Scientist: The target is bacterial 4-oxalocrotonate tautomerase: MPHVVVKMFPGRTQEQKEELSEKITQAVMESIGAEERTISIAVEEIPREDWDRLVYQPEIMGKAETLLKKPGY

The starting antibody Fv, numbered sequentially along each chain, with H: marking heavy-chain residues, L: light-chain residues and no prefix the target's, is: VH: EVQLVESGGGLVQPKGSLKLSCAASGFTFSSYYMNWVRQAPGKGLEWVARIATKSRSYATYYADSVKDRFTISRDDSQSMLYLQMNNLKTEDTAMYYCVRRTKLEYGFQIVQYFDYWGQGTLVTVSA VL: DIQMTQSTSSLSASLGDRVTISCRASQDVYNNLNWYQQKPDGTVKVLIYYASLLASGVPSRFSGSGSGTDYSLTISNLEQEDIATYFCQQVKDTAYTFGGGTKLEIK

Structure prediction before any mutation:
Amino acid sequence: MPHVVVKMFPGRTQEQKEELSEKITQAVMESIGAEERTISIAVEEIPREDWDRLVYQPEIMGKAETLLKKPGY
Amino acid sequence: EVQLVESGGGLVQPKGSLKLSCAASGFTFSSYYMNWVRQAPGKGLEWVARIATKSRSYATYYADSVKDRFTISRDDSQSMLYLQMNNLKTEDTAMYYCVRRTKLEYGFQIVQYFDYWGQGTLVTVSA
Amino acid sequence: DIQMTQSTSSLSASLGDRVTISCRASQDVYNNLNWYQQKPDGTVKVLIYYASLLASGVPSRFSGSGSGTDYSLTISNLEQEDIATYFCQQVKDTAYTFGGGTKLEIK
């Protein structure tokens, strides 16, 4: 039952987000063998001014033990 | 030279059906999202429908005003775009344009607009 | 659907004038906004994409500006060939909605 949440700044078009979800779904199926019907993809748009408080500190820096790929910033 | 030629317009009664065609040439049709845009006499432009490419499983999108009554489709082997219009209403009276959507990279952004328009085919829905 | 409003449906101006056409979106479109020109014969071409980028072959007297919900098309040094109807369009949402259009006439 993989559930993927992508957090990003606002501004991408809805079609870009739909294409992203399709590619993530395929990657999950191919890499861990999940059935398509068990996969859910959500996109959460976080204003740029809130990124540090809502994402960077609590989830990137604050959960370093689960972070499989570190950002370059 | 990019060309988009619509056909299949005509006079139809309310609740009737009509199928529009658009013959595309001068570009790799299968690589582009295609659209229908309409313009009622003396009115503005109204986007009607869009169909994606094979890589997106030909995903379709519709304006609320035509959803469940119109079906957009494409035949990439023949470079044809179609619009099946069912349960037509008088407010569907318009010139219908076949329109190509392009996208460009601008820095790290993907930007999109309608770069080629056909001449249109007239649909008149009247009792 | 995101609604696009062009509050001015028509305007008249003189040759050489500077005119500004406004477009308001019902929500932030993050510069995913295009401007089109429809000539009296019905032919349509893109002028501006991504709020401010000039399309190939379009004269530099056309410019686009704005952000958020408020966008503008400016035509400097108005010429006779600029007689047309101008439409804004958002492409942020899947429903690529147009504004109602602004008809430009030259006195």

Colleague: All structures and outcomes here are computational predictions, not measurements.

Scientist: What happens with L:Lys92 to Tyr and L:Asp93 to Gly, both in CDR-L3?

Colleague: The pair is predicted to be advantageous and becomes the working design. L:Lys92 hydrogen-bonds to the Arg12 backbone but sits near the like-charged Lys17. Tyrosine gives up that bond, lies along Gly11, Arg12 and Thr13, and keeps the backbone link to Gln14. Position 93 only grazes Gln14 either way. Elsewhere, H:Tyr33 engages Glu15, while L:Asn32, L:Thr94 and L:Tyr96 lose some contact. Broader loop coverage and less repulsion may help, though neither replacement is isolated.

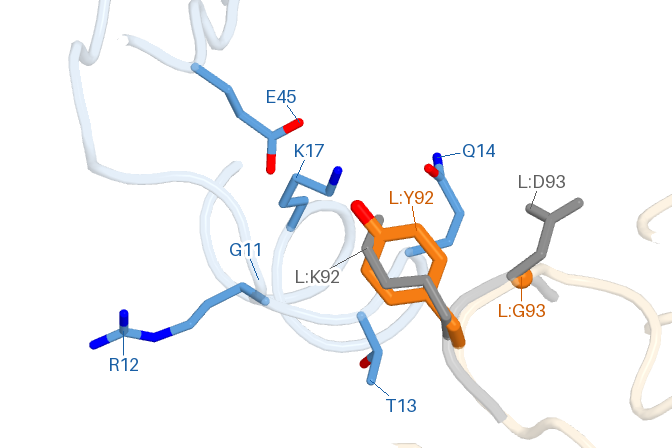
L:Lys92 to Tyr and L:Asp93 to Gly beside Gly11 through Gln14 and Lys17, with old side chains gray, new ones orange and target residues blue. The close-ups each come from a single predicted structure, whose polar contacts are dashed; only those that persist from model to model count as bonds in the text.

Scientist: From there, what about H:Gln109 to Asp with L:Tyr92 to Lys?

Colleague: That is predicted to be severely damaging, and the complex cannot be placed reliably. H:Gln109, in CDR-H3, has no consistent contact to lose, whereas L:Tyr92 covers the target loop. Yet the starting design binds in the model with lysine there, so the reversal alone may not explain the collapse.

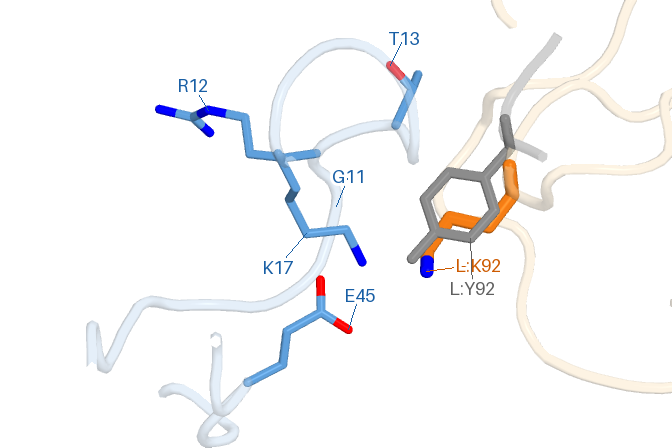
L:Tyr92 to Lys near Gly11, Arg12, Thr13 and Lys17.

Scientist: And H:Lys103 to Leu with L:Tyr30 to Phe?

Colleague: The prediction is that they are damaging, so the working design stands. In CDR-L1, phenylalanine rests against Pro10 and Gly11 just as tyrosine does. Leucine loses the faint contact of H:Lys103 with Glu19. Removing a positive charge near an acidic helix could matter, but the contacts offer no clear explanation.

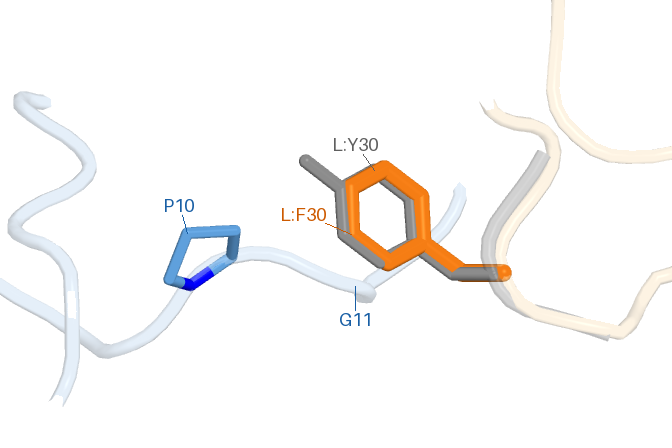
L:Tyr30 to Phe beside Pro10 and Gly11.

Scientist: Suppose the step is H:Gln109 to Ile and L:Tyr92 to Ala.

Colleague: This is predicted to be damaging. Position 109 still makes no lasting contact. Alanine keeps the backbone bond to Gln14, which needs no particular side chain, but is too short to cover Gly11 through Thr13. That exposure is the likely cost, despite L:Asn32 now meeting Thr13.

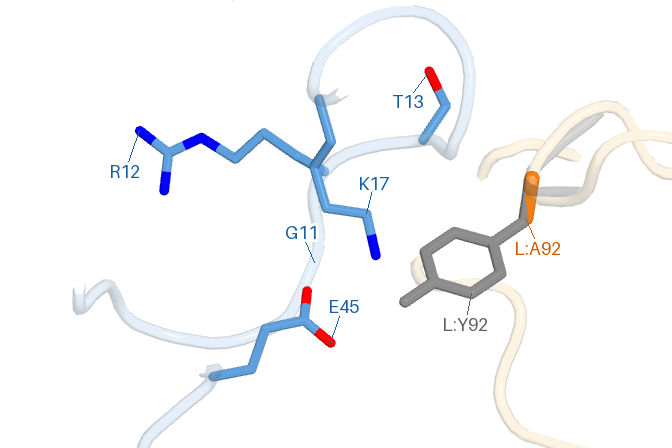
L:Tyr92 to Ala near Gly11, Arg12 and Thr13.

Scientist: How do H:Arg56 to Asn and L:Tyr92 to His fare?

Colleague: They are predicted to be highly damaging, leaving no dependable binding geometry. H:Arg56, in CDR-H2, lies against Glu19 and forms a salt bridge with Glu22. Asparagine is shorter and neutral, and histidine offers a smaller, more polar ring to the loop. Either could contribute.

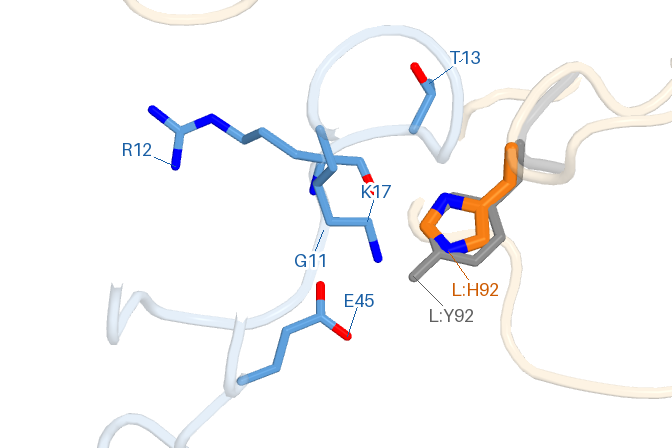
L:Tyr92 to His near Gly11, Arg12 and Thr13.

Scientist: What comes of L:Tyr30 to Asn with L:Val91 to Gln?

Colleague: A severely damaging effect is predicted, with the antibody's placement uncertain. Asparagine removes the ring that meets Pro10 and Gly11, and proline often pairs well with aromatic faces. Glutamine also puts a longer polar chain where L:Val91 just brushes Thr13. Their effects cannot be separated.

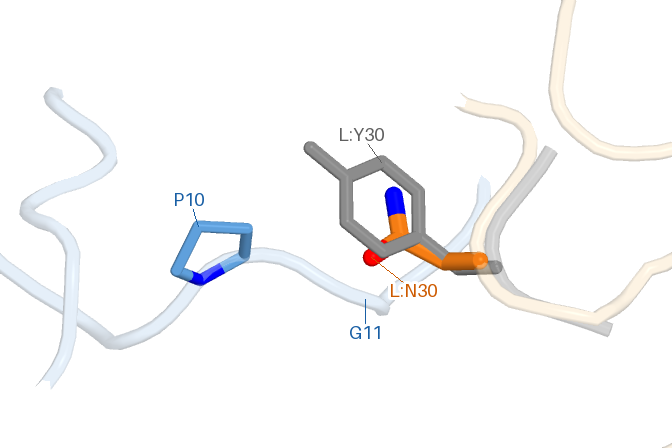
L:Tyr30 to Asn beside Pro10 and Gly11.

Scientist: Take H:Arg56 to Lys and L:Tyr92 to Phe.

Colleague: Conservative as they are, these are predicted to be damaging. Phenylalanine retains the tyrosine's contacts. Lysine still lies against Glu19, but its salt bridge goes to Glu19 instead of Glu22. Arginine's reach and broad charged tip may suit this helix better, although the missing hydroxyl at L:92 could also count.

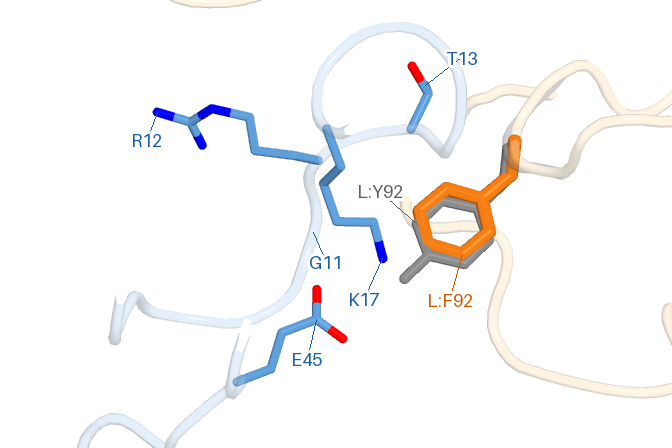
L:Tyr92 to Phe near Gly11, Arg12 and Thr13.

Scientist: What about H:Arg56 to Ile with H:Gln112 to Tyr?

Colleague: The combination is predicted to be damaging. In CDR-H3, tyrosine makes fuller contact with Thr13 and Glu15 than glutamine does. Isoleucine, however, touches Glu19 without any way to bridge to Glu22, and H:Tyr33 loses its hydrogen bond to Glu15. The lost polar interactions plausibly outweigh the added packing.

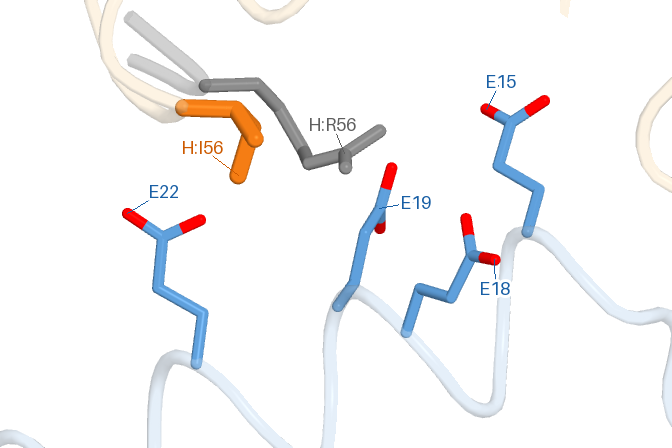
H:Arg56 to Ile among Glu15, Glu18, Glu19 and Glu22.

Scientist: And L:Tyr30 to Ile together with L:Thr94 to Asn?

Colleague: That step is predicted to be damaging. Isoleucine still meets Pro10 and Gly11. Where threonine only skims Gln14 and Glu18, asparagine settles against Gln14 and hydrogen-bonds to Glu18 and the Glu15 backbone. H:Arg56 and L:Asn32 gain interactions too. But H:Tyr61 loses its bond to Glu18, L:Tyr96 loses its bond to Glu15, and L:Tyr92 leaves Gly11. The new bonds may merely displace useful ones.

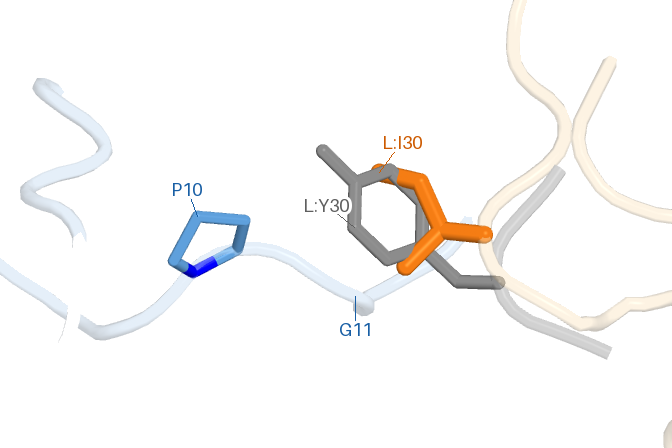
L:Tyr30 to Ile beside Pro10 and Gly11.

Scientist: How about L:Asn32 to His and L:Thr94 to Ile?

Colleague: These are predicted to be advantageous, and both enter the working design. L:Asn32 in CDR-L1 hardly reaches the loop, while histidine hydrogen-bonds to the Gly11 backbone and leans on Thr13. Isoleucine nestles against Gln14, Glu15 and Glu18, whose side chains have nonpolar stems. H:Arg56 adds a salt bridge to Glu15, though H:Tyr33 loses its bond there. Both replacements seem to fill loose spots, so the credit stays with the pair.

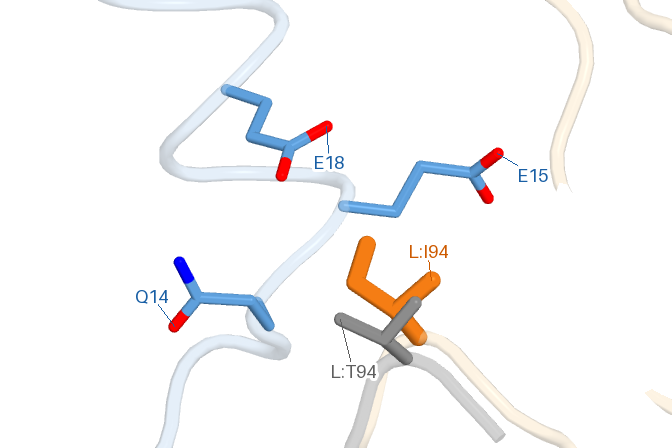
L:Thr94 to Ile beside Gln14, Glu15 and Glu18.

Scientist: On that design, what do L:Tyr30 to Thr and L:Tyr92 to Trp do?

Colleague: They are predicted to be very damaging, and no trustworthy complex emerges. Both tyrosines cover the stretch from Pro10 to Thr13. Threonine may be too small for its share and tryptophan too bulky, but that is an inference from size alone.

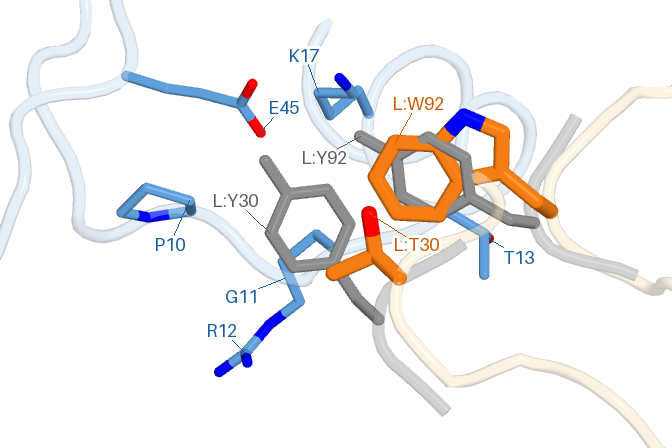
L:Tyr30 to Thr and L:Tyr92 to Trp along Pro10 through Thr13.

Scientist: Consider H:Arg56 to Glu with H:Arg101 to Lys.

Colleague: The predicted result is severely damaging, with no well-defined docking. H:Arg56 bridges to Glu15 and Glu22, so glutamate would probably turn attraction into repulsion. H:Arg101, in CDR-H3, also pairs with Glu15, and lysine may keep the charge without reproducing the geometry.

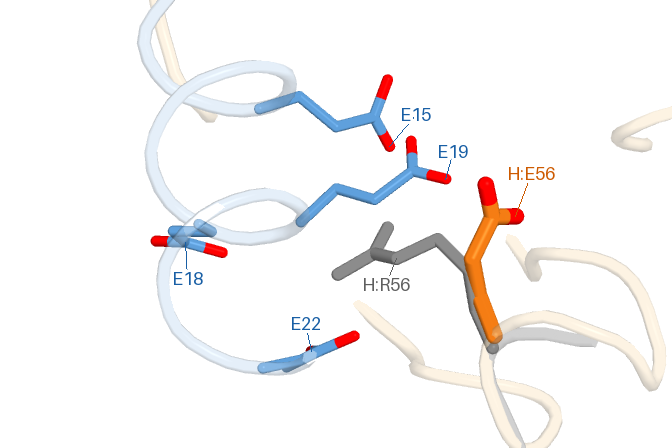
H:Arg56 to Glu, overlaid on the working design's pose, among Glu15, Glu18, Glu19 and Glu22.

Scientist: What follows from L:Tyr92 to Leu and L:Tyr96 to Ser?

Colleague: Together they are predicted to be damaging. Leucine preserves the backbone bond to Gln14 but not the loop coverage, suggesting that hydrophobicity cannot stand in for a flat ring. Serine has a hydroxyl but apparently lacks the reach to hydrogen-bond with Glu15 as L:Tyr96 does. H:Arg56 also loses its bridge to Glu15.

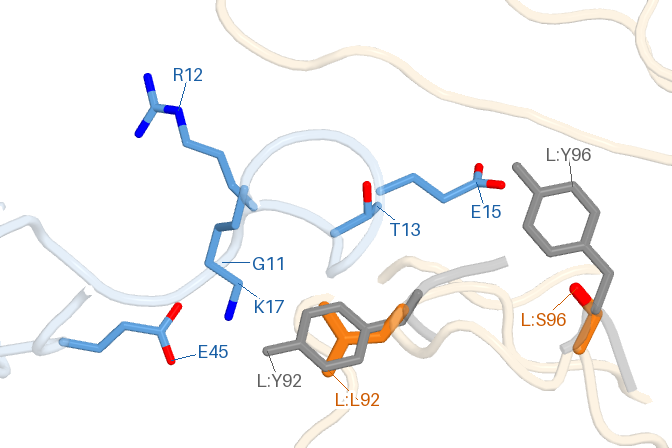
L:Tyr92 to Leu and L:Tyr96 to Ser near Gly11, Arg12, Thr13 and Glu15.

Scientist: And H:Arg50 to Lys with L:Tyr30 to Val?

Colleague: This pairing is predicted to be strongly damaging, leaving the binding mode unresolved. It alters both the CDR-H2 salt bridge to Glu15 and the cover over Pro10 and Gly11. Lysine has fewer hydrogen-bond donors than arginine and valine has less surface than tyrosine, so both contacts may suffer.

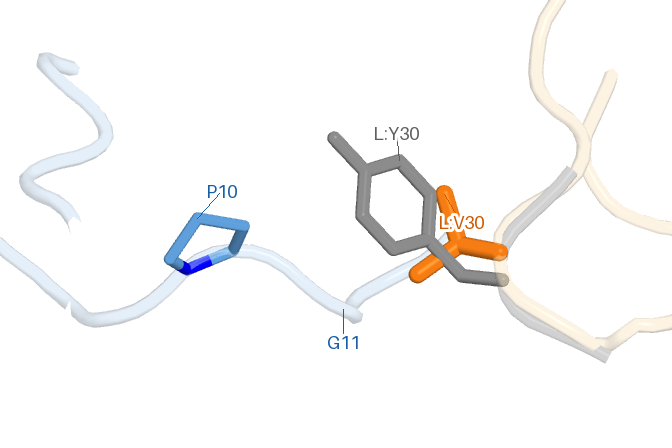
L:Tyr30 to Val beside Pro10 and Gly11.

Scientist: What if the step is H:Arg50 to His and L:Ile94 to Tyr?

Colleague: It is predicted to be damaging. Tyrosine hydrogen-bonds to Gln14 and Glu18 but gives up isoleucine's contact with Glu15. Histidine, shorter and mostly neutral, loses the salt bridge to Glu15, and H:Arg56 lets go of that residue too. H:Tyr33 regains its bond there, which seemingly cannot make up for the lost charge pairing.

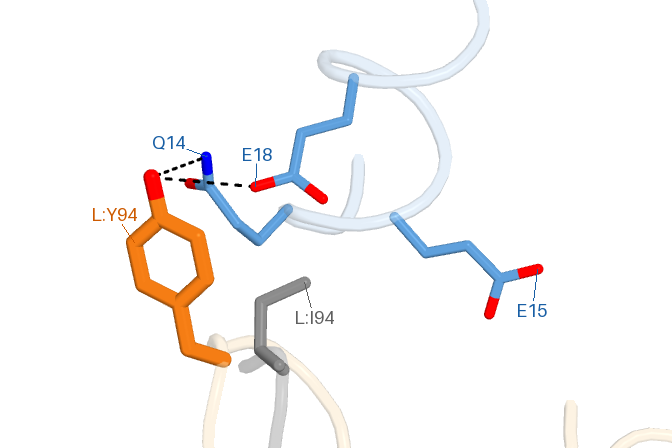
L:Ile94 to Tyr beside Gln14, Glu15 and Glu18.

Scientist: How do H:Phe108 to Asp and H:Gln112 to Tyr turn out?

Colleague: They are predicted to be advantageous and join the working design. H:Phe108 only grazes Arg12, whereas the aspartate hydrogen-bonds to it through backbone, with no salt bridge seen. H:Tyr112 now lies against Gln16 and hydrogen-bonds to it, as does H:Ile110 through backbone. H:Tyr61 gains contact with Glu15, while L:Ile94 loses Glu18. CDR-H3 thus appears to widen the interface. The same tyrosine was in a damaging pair with H:Ile56, so its value may depend on its surroundings.

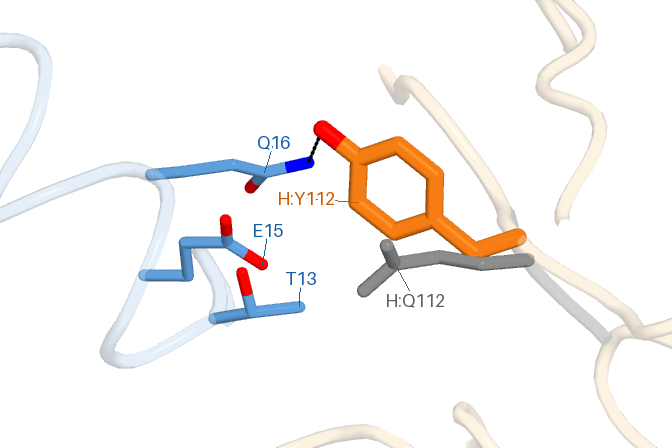
H:Gln112 to Tyr near Thr13, Glu15 and Gln16.

Scientist: From that design, what about H:Tyr33 to Glu and H:Arg50 to Asn?

Colleague: The step is predicted to be damaging and is not kept. In CDR-H1, a ring resting against Glu15 becomes a like charge beside it, while asparagine removes a salt bridge to the same residue. H:Tyr61 loses its Glu15 contact, and the hydrogen bonds to Gln16 disappear as H:Tyr112 picks up Thr13. The site probably becomes less welcoming to Glu15.

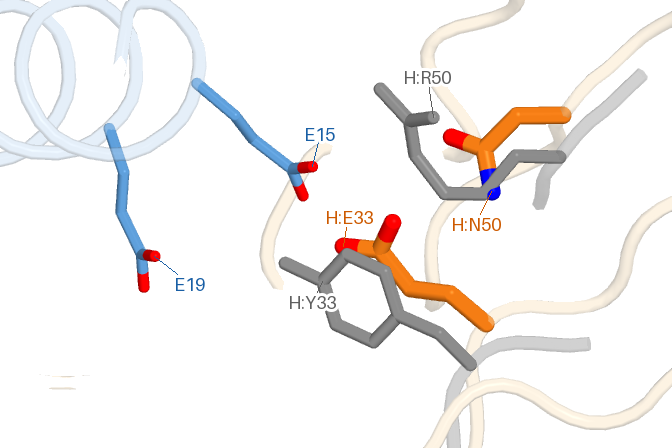
H:Tyr33 to Glu and H:Arg50 to Asn near Glu15 and Glu19.

Scientist: Which design is best overall?

Colleague: The one carrying L:His32, L:Tyr92, L:Gly93, L:Ile94, H:Asp108 and H:Tyr112. It is predicted to be far better than the start, with moderate confidence in the interface.

Its sequence is: VH: EVQLVESGGGLVQPKGSLKLSCAASGFTFSSYYMNWVRQAPGKGLEWVARIATKSRSYATYYADSVKDRFTISRDDSQSMLYLQMNNLKTEDTAMYYCVRRTKLEYGDQIVYYFDYWGQGTLVTVSA VL: DIQMTQSTSSLSASLGDRVTISCRASQDVYNHLNWYQQKPDGTVKVLIYYASLLASGVPSRFSGSGSGTDYSLTISNLEQEDIATYFCQQVYGIAYTFGGGTKLEIK

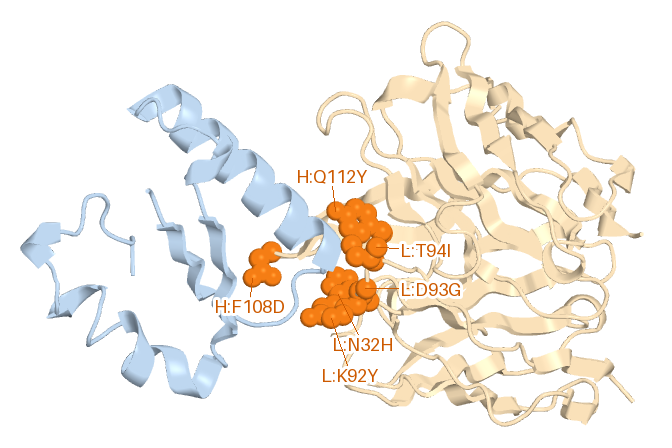
The whole final complex, with the target pale blue, the binder pale orange and side chains that differ from the start as orange spheres.

Scientist: So what does this target want from a binder?

Colleague: The predictions favor positive charge against the acidic helix. Glu15 is the hub, paired with arginines at H:50, H:56 and H:101 and surrounded by tyrosines at H:33, H:61 and L:96. H:Arg56 also reaches Glu19 and Glu22, and the framework residue H:Tyr61 hydrogen-bonds to Glu18.

Along the loop from Pro10 to Thr13, they favor rings: tyrosines at L:30 and L:92, and histidine at L:32 to bond with the Gly11 backbone. A branched nonpolar side chain at L:94 suits Gln14 and Glu15, while H:Asp108, H:Ile110 and H:Tyr112 extend the hydrogen bonding to Arg12 and Gln16.

They disfavor acids facing the glutamates, substitutes for those arginines, even lysine, and small or oversized residues over the loop, and they hint against positive charge near Lys17. Extra hydrogen bonds are not favored when existing interactions are lost in exchange. Since every step changes two residues, these preferences are inferences from pairs.